Q: A leucine on one of the target's strands lies amid the site, with three side chains of a nanobody resting against it. The target is a bacterial nucleotidyltransferase domain-containing protein, and these are the sequences, each numbered sequentially rather than by an antibody scheme.

Target: MVTKQQIKQLTMKIVRDFNPVRVILFGSYGYGEPDENSDVDLLVVLPSVENRIRKSSEIHRSVFSGFPLDVIVYSEQSLNERLKKEDFFLREIIQKGQLLYETPDA

Starting nanobody: QVQLVESGGGLVQAGDSLRLSCAASGRTFSTYKIGWFRQAPGKERERVASITALGVQIDYADSVKGRFTISRDNAKRTLYLQMNTLKPEDTAVYYCAAIDNLRNTYWGQGTQVTVSS

Here is the predicted structure of the unmutated complex.
């Protein structure tokens, strides 16, 4: 089982290296019942992003978590656009996800 | 939506300690960044301290660093502010605030803290 301290350390590495607007914990660690096979699920919101899939891969490669990790990436603009279209997956993350980090100037 | 109720304010003397509590309604307490703000008469409301869901990010205003400690108890859905070595300039109405993942802010009604010299 992944600990709160491990999630904190991972989050702060992402913040240092990628300077996100927000980092939100979702999935079983965020609002469910995690088990040994559960991923840590993070939504990383960036000021801008050209290709979300490539950026997610970049974040995955840059962090050495030592535990199962799923990172999804949105820019603030693209997140807002998807929420306006009632994307239920993102809507659940926003409604139930745990806010781990928010940039001071946001 | 969340509702916040502050308690623990009062009149104390400089150098005393006081602990504020903020009770939150709702099962989504863990989703919020939660903090304490204060407003003295004739001044703008200012952030005192804030804490995110797992305590990943904790921030303090420079004027209270080393004297105040923020904490949260998600099981009790309660936010705390331990205020040590109180000074007359800490006199203010203290507000609990919760900020959701869309940056909407929800405020409590406030509790008065008065520090006499």

How does the binder sit?

A: Its CDR2 loop surrounds that leucine, target Leu100, and reaches the helix bearing Lys4 and Lys8. CDR1 lies by target residues 96 to 99, and CDR3 by Ile94 and Arg22. All structures and changes in binding here come from computation, with none measured. Each round mutates the baseline, the best binder so far.

Q: What does Ser30His+Thr52Arg do? Binder Ser30 rests on target Gln98, while Thr52 lies against Leu100 and hydrogen-bonds to its backbone.

A: It is predicted to diminish binding greatly, leaving no reliable docked arrangement. Arginine may be too long for a spot so near the target's backbone, though the histidine could contribute.

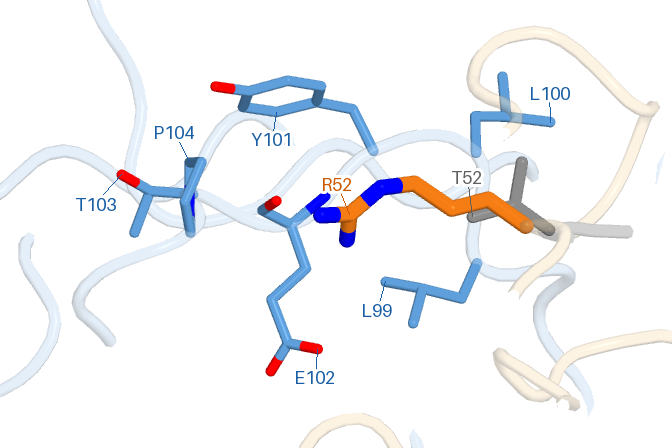
Thr52Arg overlaid on the earlier pose near target Leu100, with the old side chain gray, the new one orange and target residues blue. Here and below, any dashes link polar atoms that lie close in one sampled model; the text counts only contacts that most of the models share.

Q: And Ala53Gly+Gly55Glu? Binder Ala53 touches target Gln98 and shares a backbone hydrogen bond with Leu99, while Gly55 only grazes Lys8.

A: This pair is predicted to boost binding and becomes the baseline. Gly53 keeps the backbone bond. Glu55 forms a salt bridge with target Lys4, and its backbone bonds to Lys8. An acid plausibly suits this lysine-bearing helix, but either mutation could account for the gain.

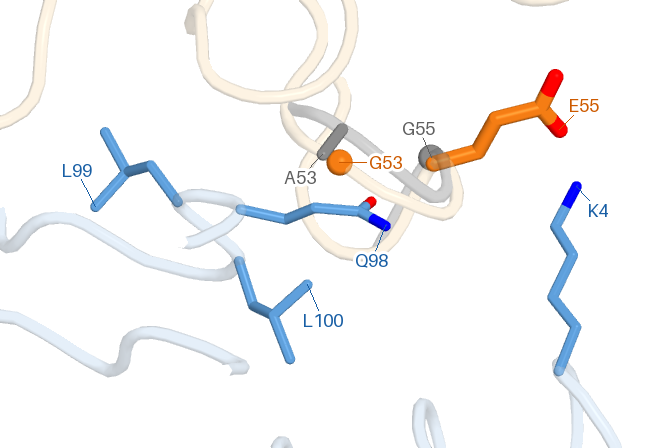
Ala53Gly+Gly55Glu beside target Lys4, Gln98 and Leu99.

Q: Thr52Ala+Val56Gln? Binder Thr52 bonds to target Leu100, and Val56 nestles among Lys8, Thr11, Met12 and Leu100.

A: Binding is predicted to diminish sharply, and no dependable pose emerges. Alanine lacks threonine's hydroxyl, and glutamine puts a polar group in a largely greasy spot, so both are suspects.

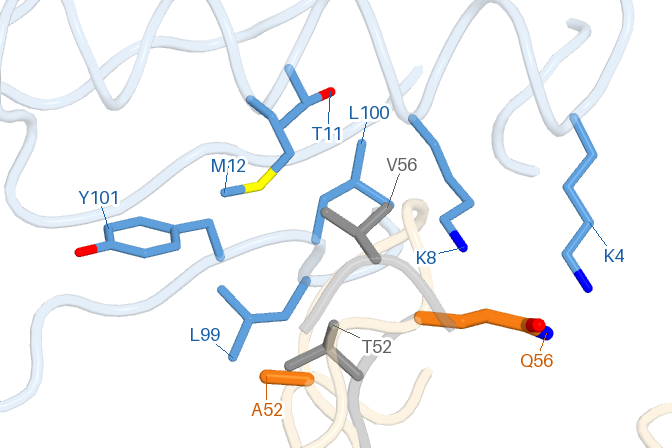
Thr52Ala+Val56Gln overlaid on the earlier pose near target Thr11, Met12 and Leu100.

Q: What about Gln57Asn? Binder Gln57 leans on target Tyr101 and hydrogen-bonds to the backbone of Glu102.

A: The mutation is predicted to diminish binding. Asn57 merely brushes target Leu100, Tyr101 and Glu102, and binder Lys33 loses touch with Leu99. One carbon shorter, the amide apparently cannot reach its partner.

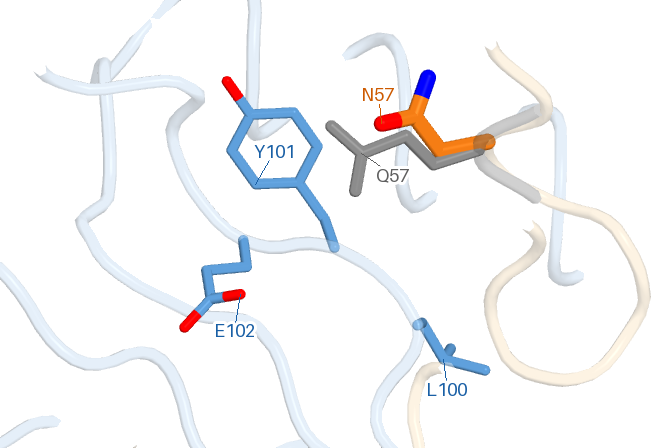
Gln57Asn beside target Tyr101 and Glu102.

Q: Ser30Gln+Thr52Lys+Gly53Asn? Those binder positions meet target Gln98, Leu100 and the Leu99 backbone, respectively.

A: Together they are predicted to diminish binding severely, with no trustworthy placement. Larger side chains at 52 and 53 may push CDR2 off the target strand, although the three mutations cannot be separated.

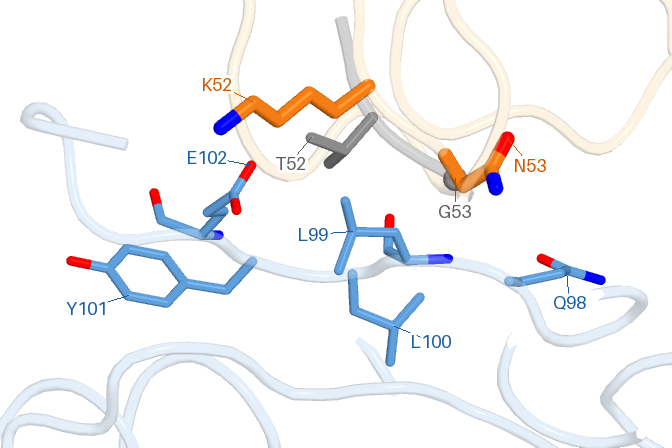
Thr52Lys+Gly53Asn near target Gln98, Leu99 and Leu100.

Q: How does Thr31Gln+Thr52Ile fare? Binder Thr31 rests on target Lys96 and Gly97, and Thr52 holds the Leu100 backbone.

A: It is predicted to diminish binding greatly, and the docking becomes uncertain. Isoleucine is branched like threonine but has no hydroxyl, which suggests shape alone is insufficient at 52. The glutamine's share is unknown.

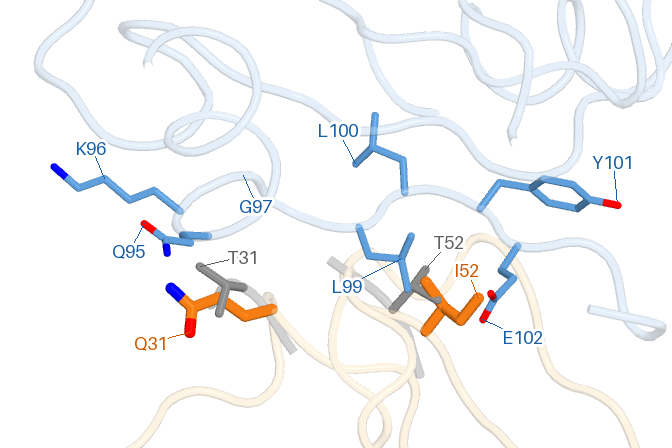
Thr31Gln+Thr52Ile near target Lys96, Gly97 and Leu100.

Q: Asn101Phe? Binder Asn101 touches target Ile24 and Ile94 and hydrogen-bonds to the backbones of Ile94 and Gly97.

A: This is predicted to diminish binding. Phe101 lies against target Arg22, Leu79, Leu83 and Ile94, and its backbone bonds to Arg22. Binder Ser30 gains a backbone bond with target Leu99, but Lys33 leaves Leu99, Leu102 leaves Ile94 and Glu55 loses its salt bridge. The new hydrophobic contact seemingly cannot repay these losses and the amide's bonds.

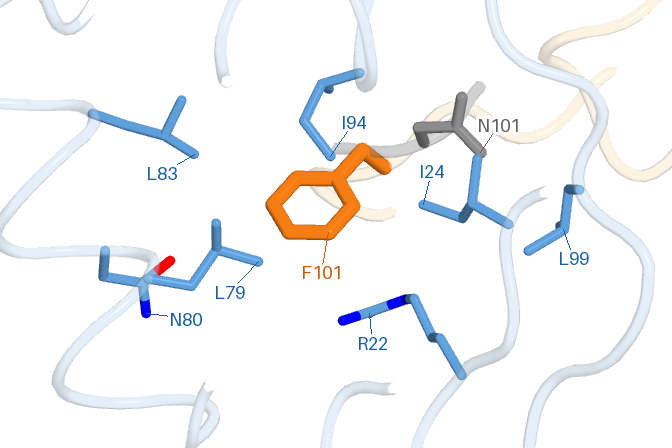
Asn101Phe among target Arg22, Leu79, Leu83 and Ile94.

Q: Thr31Leu+Leu54Phe? Binder Thr31 meets target Lys96 and Gly97, while Leu54 sits among Lys4, Ile7 and Leu100.

A: Binding is predicted to diminish. Leu31 keeps the same partners and Phe54 adds target Leu25, but binder Glu55 loses its salt bridge, Val56 slips from target Met12 and Ser30 from Gln98. The ring may be bulky enough to shift its neighbors.

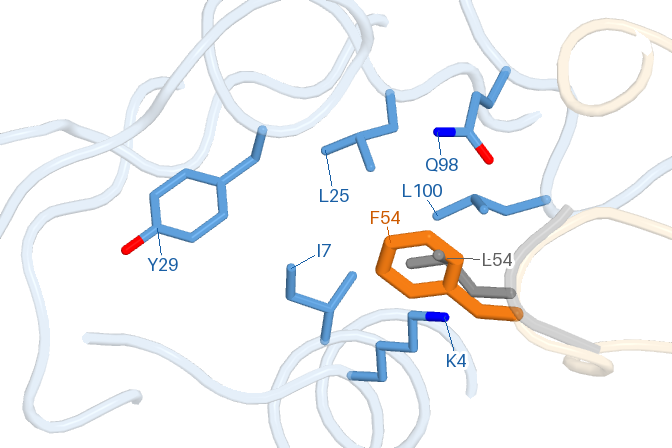
Leu54Phe among target Lys4, Ile7, Leu25 and Leu100.

Q: Thr52Ser+Leu54Phe+Leu102Thr? Binder Thr52 and Leu54 both contact target Leu100, and binder Leu102 covers Ile94.

A: The trio is predicted to diminish binding. Ser52 preserves the bond to target Leu100, supporting a role for a small hydroxyl side chain. Phe54 adds target Leu25 and Gln98, Thr102 scarcely reaches Ile94, and binder Lys33 and Glu55 lose their salt bridges. Crowding at 54 or thinner cover over Ile94 could be responsible.

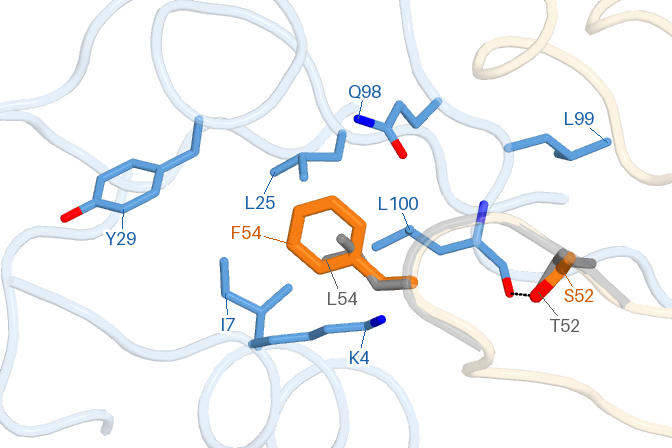
Thr52Ser+Leu54Phe near target Ile7, Leu25 and Leu100.

Q: Thr31Lys+Asn101Arg+Arg103Lys? Binder Thr31 touches target Lys96 and Gly97, Asn101 bonds to Ile94 and Gly97, and Arg103 pairs with Glu76 and Glu102 despite nearby Arg22.

A: These are predicted to diminish binding greatly. Lys31 moves to target Gln95. Arg101 bonds to target Asn80 but presses against the like charge of Arg22, and Lys103 trades both salt bridges for a bond to the Ala106 backbone. Repulsion and lost charge pairs probably both count.

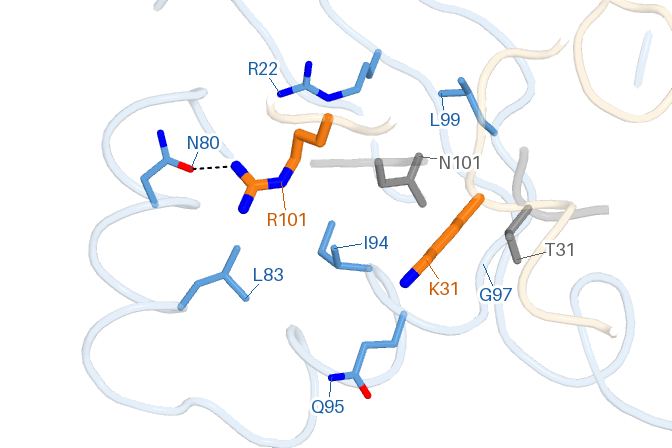
Thr31Lys+Asn101Arg near target Arg22, Asn80 and Gln95, with the old binder overlaid on the new pose.

Q: What about Gly53Arg alone? Binder Gly53 bonds to target Leu99, backbone to backbone.

A: By itself it is predicted to diminish binding drastically, leaving no credible pose. Alanine and glycine both fit, so the close approach of the two backbones probably leaves room for little else.

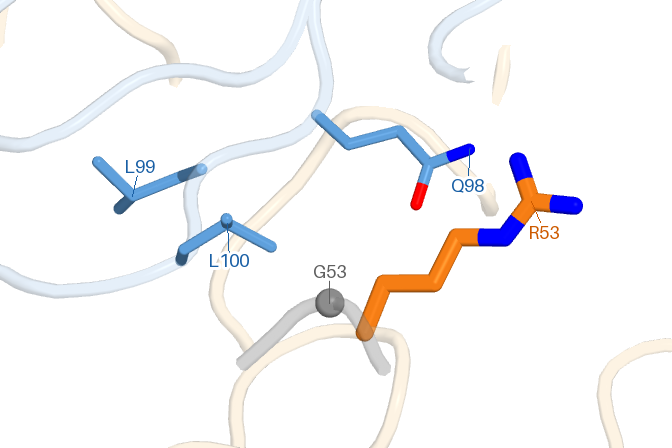
Gly53Arg beside target Gln98, Leu99 and Leu100.

Q: Leu54Ala+Glu55Tyr? Binder Leu54 rests on target Lys4, Ile7 and Leu100, and Glu55 pairs with Lys4.

A: Binding is predicted to diminish steeply, with no settled placement. Alanine would leave the hydrophobic patch underfilled and tyrosine removes the negative charge, so either might contribute.

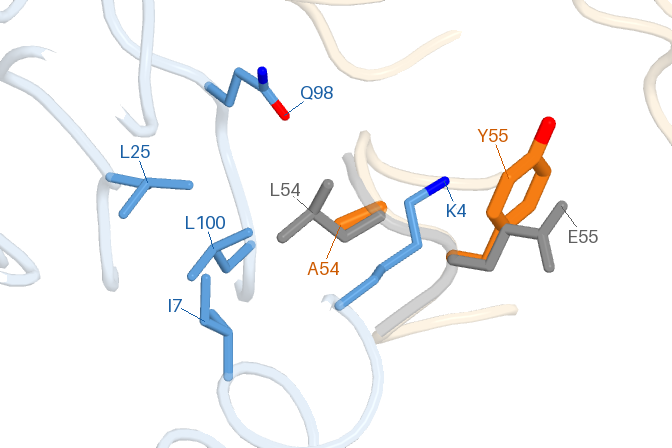
Leu54Ala+Glu55Tyr near target Lys4, Ile7 and Leu100.

Q: Thr31Leu+Gln57Arg+Arg103Lys? Binder Thr31 contacts target Lys96 and Gly97, Gln57 bonds to the Glu102 backbone, and Arg103 bridges Glu76 and Glu102.

A: The combination is predicted to diminish binding. Leu31 retains only target Lys96, Arg57 lies on Tyr101 and Pro104 without the backbone bond, and Lys103 pairs only with Glu102. Binder Glu55 also loses its bonds to both target lysines. The cost may be spread over these polar links.

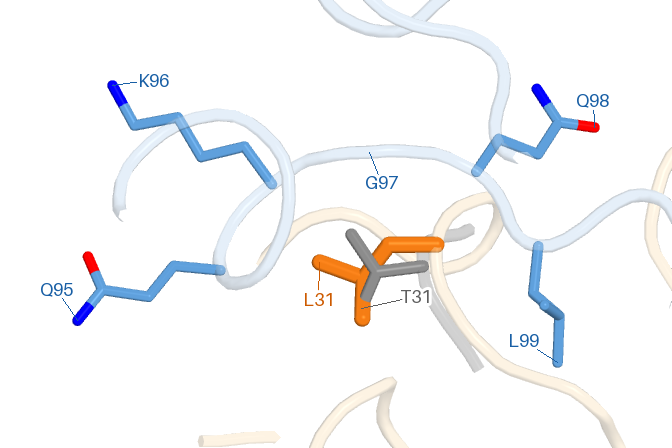
Thr31Leu beside target Lys96 and Gly97.

Q: Thr31Glu+Gly53Tyr+Leu54Asp? Those binder positions touch target Lys96 and Gly97, the Leu99 backbone, and the patch around Ile7, respectively.

A: They are predicted to diminish binding greatly, and no convincing complex forms. Tyrosine probably overfills position 53, as arginine seemed to, while aspartate would bury a charge against hydrophobic side chains.

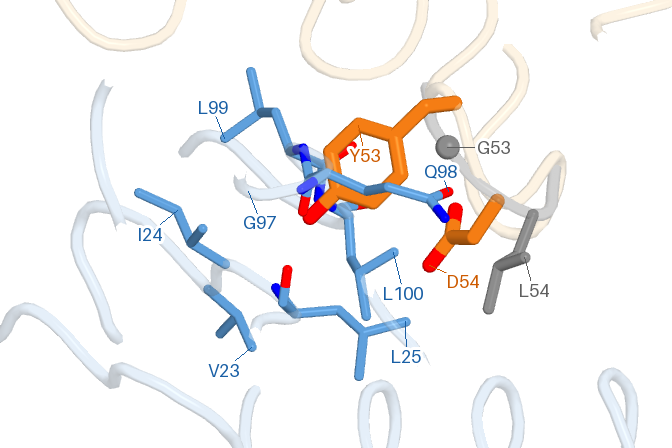
Gly53Tyr+Leu54Asp overlaid on the earlier pose near target Leu25, Leu99 and Leu100.

Q: Ile34Met? Binder Ile34 has no lasting contact with the target.

A: It is predicted to boost binding and is carried into the baseline. Met34 makes no steady contact either. Binder Asn101 gains a bond from its backbone to target Arg22, while Glu55 loses its bonds to Lys4 and Lys8. The contacts do not explain the gain, though altered packing inside the nanobody might.

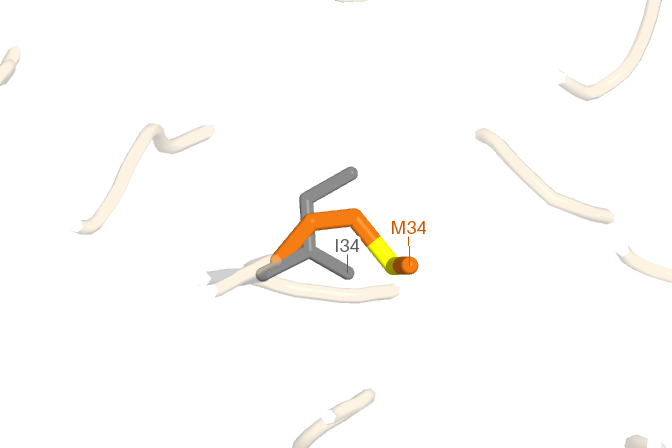
Ile34Met, with no target residue close enough to draw.

Q: Thr52Asn+Leu102Ile? Binder Thr52 now touches target Leu99 as well as bonding to Leu100, and Leu102 rests on Ile94.

A: This pair is predicted to diminish binding heavily, without a reliable pose. Asparagine can hydrogen-bond, but perhaps not with a short hydroxyl's geometry. The isoleucine's effect is not isolated.

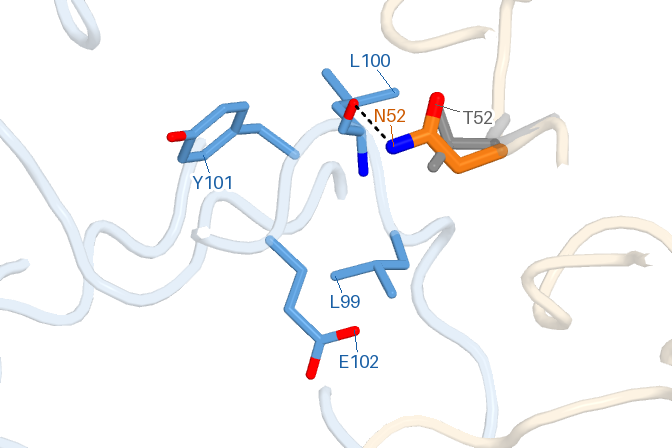
Thr52Asn beside target Leu99 and Leu100.

Q: Ser30Leu? Binder Ser30 lies against target Gln98.

A: It is predicted to leave binding about the same, so the baseline stays. Leu30 still meets target Gln98, binder Thr31 gains a bond to the Gly97 backbone, and Glu55 recovers both lysine bonds. Position 30 seems tolerant, and extra contacts evidently need not bring a gain.

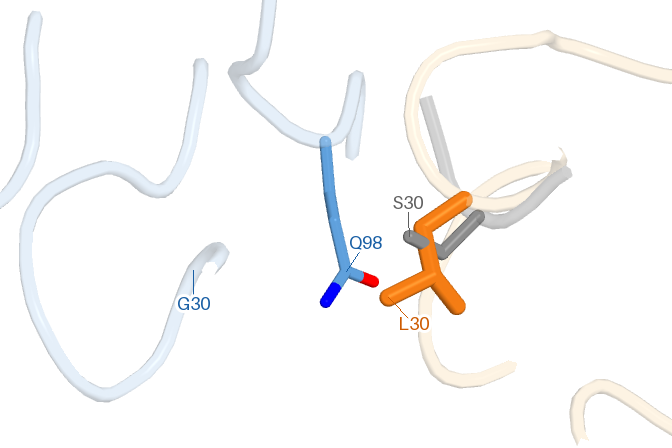
Ser30Leu beside target Gly30 and Gln98.

Q: Lys33His+Gln57Tyr? Binder Lys33 touches target Leu99 and forms a salt bridge with Glu102, while Gln57 meets Tyr101 and the Glu102 backbone.

A: Binding is predicted to diminish greatly. His33 keeps target Leu99 but offers Glu102 only a hydrogen bond, and Tyr57 keeps only Tyr101. Binder Leu54 also leaves target Ile7, and Asn101 loses Arg22. Loosening two holds on Glu102 is a likely cause.

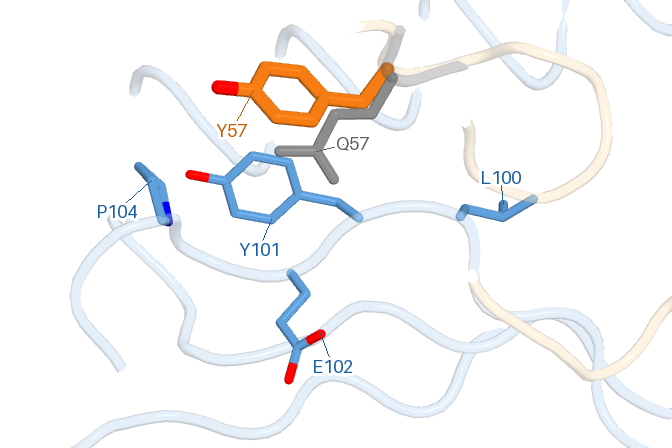
Gln57Tyr near target Tyr101, Glu102 and Pro104.

Q: Ser30Leu+Thr31Asn+Asn104Arg? Binder Ser30 touches target Gln98, Thr31 touches Lys96, and Asn104 has no steady partner.

A: The set is predicted to boost binding and becomes the baseline. Leu30 stays on target Gln98, and Asn31 keeps Lys96 while bonding to the Gln95 backbone. Arg104 makes no steady contact, and binder Glu55 regains its salt bridge. Since Ser30Leu alone was neutral, the new amide bond is a plausible source, though an indirect effect of Arg104 remains possible.

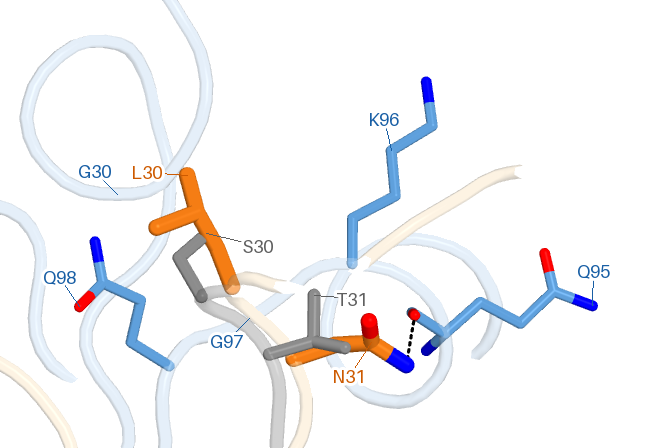
Ser30Leu+Thr31Asn near target Gln95, Lys96 and Gln98.

Q: Which design comes out best overall?

A: That last one, carrying Ser30Leu+Thr31Asn+Ile34Met+Ala53Gly+Gly55Glu+Asn104Arg. Together these are predicted to boost binding greatly over the start, with a confidently modelled interface.

Final nanobody: QVQLVESGGGLVQAGDSLRLSCAASGRTFLNYKMGWFRQAPGKERERVASITGLEVQIDYADSVKGRFTISRDNAKRTLYLQMNTLKPEDTAVYYCAAIDNLRRTYWGQGTQVTVSS

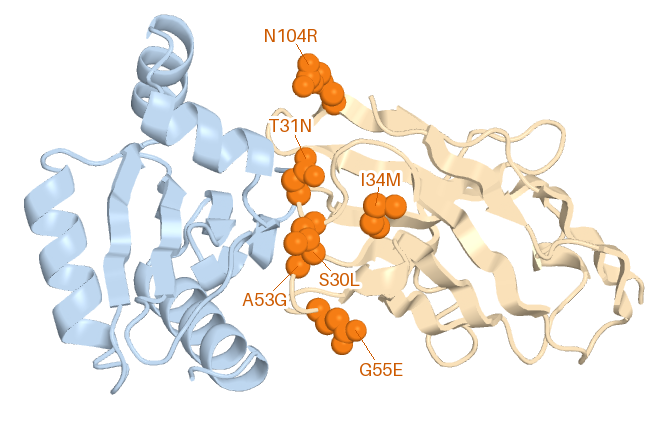
The final complex, with the target pale blue, the binder pale orange and side chains that differ from the start as orange spheres.

Q: What does this target want from a binder?

A: The predictions favor a close fit to the backbone of target Leu99 through Glu102. That means threonine at binder 52, where serine was the only substitute to keep a pose, a tiny residue at 53, and glutamine's reach at 57. Beside these, they favor medium hydrophobic side chains, with binder Leu54 and Val56 around target Leu100 and binder Leu102 on Ile94.

Binder Asn101, and possibly Asn31, supply amides for the target backbone around Ile94 to Gly97. Binder Arg103 suits target Glu76 and Glu102, and Lys33 appears worth keeping, although its salt bridge is absent from the final model. Binder Glu55 complements target Lys4, but that pairing comes and goes without always tracking the outcome. Met34 helps without direct contact.

The predictions disfavor bulk at binder 53 and a ring or shorter amide in place of Asn101 or Gln57, respectively. On evidence from combined mutations, they also disfavor losing the hydroxyl at 52, resizing or charging 54, and adding positive charge at 101 beside target Arg22.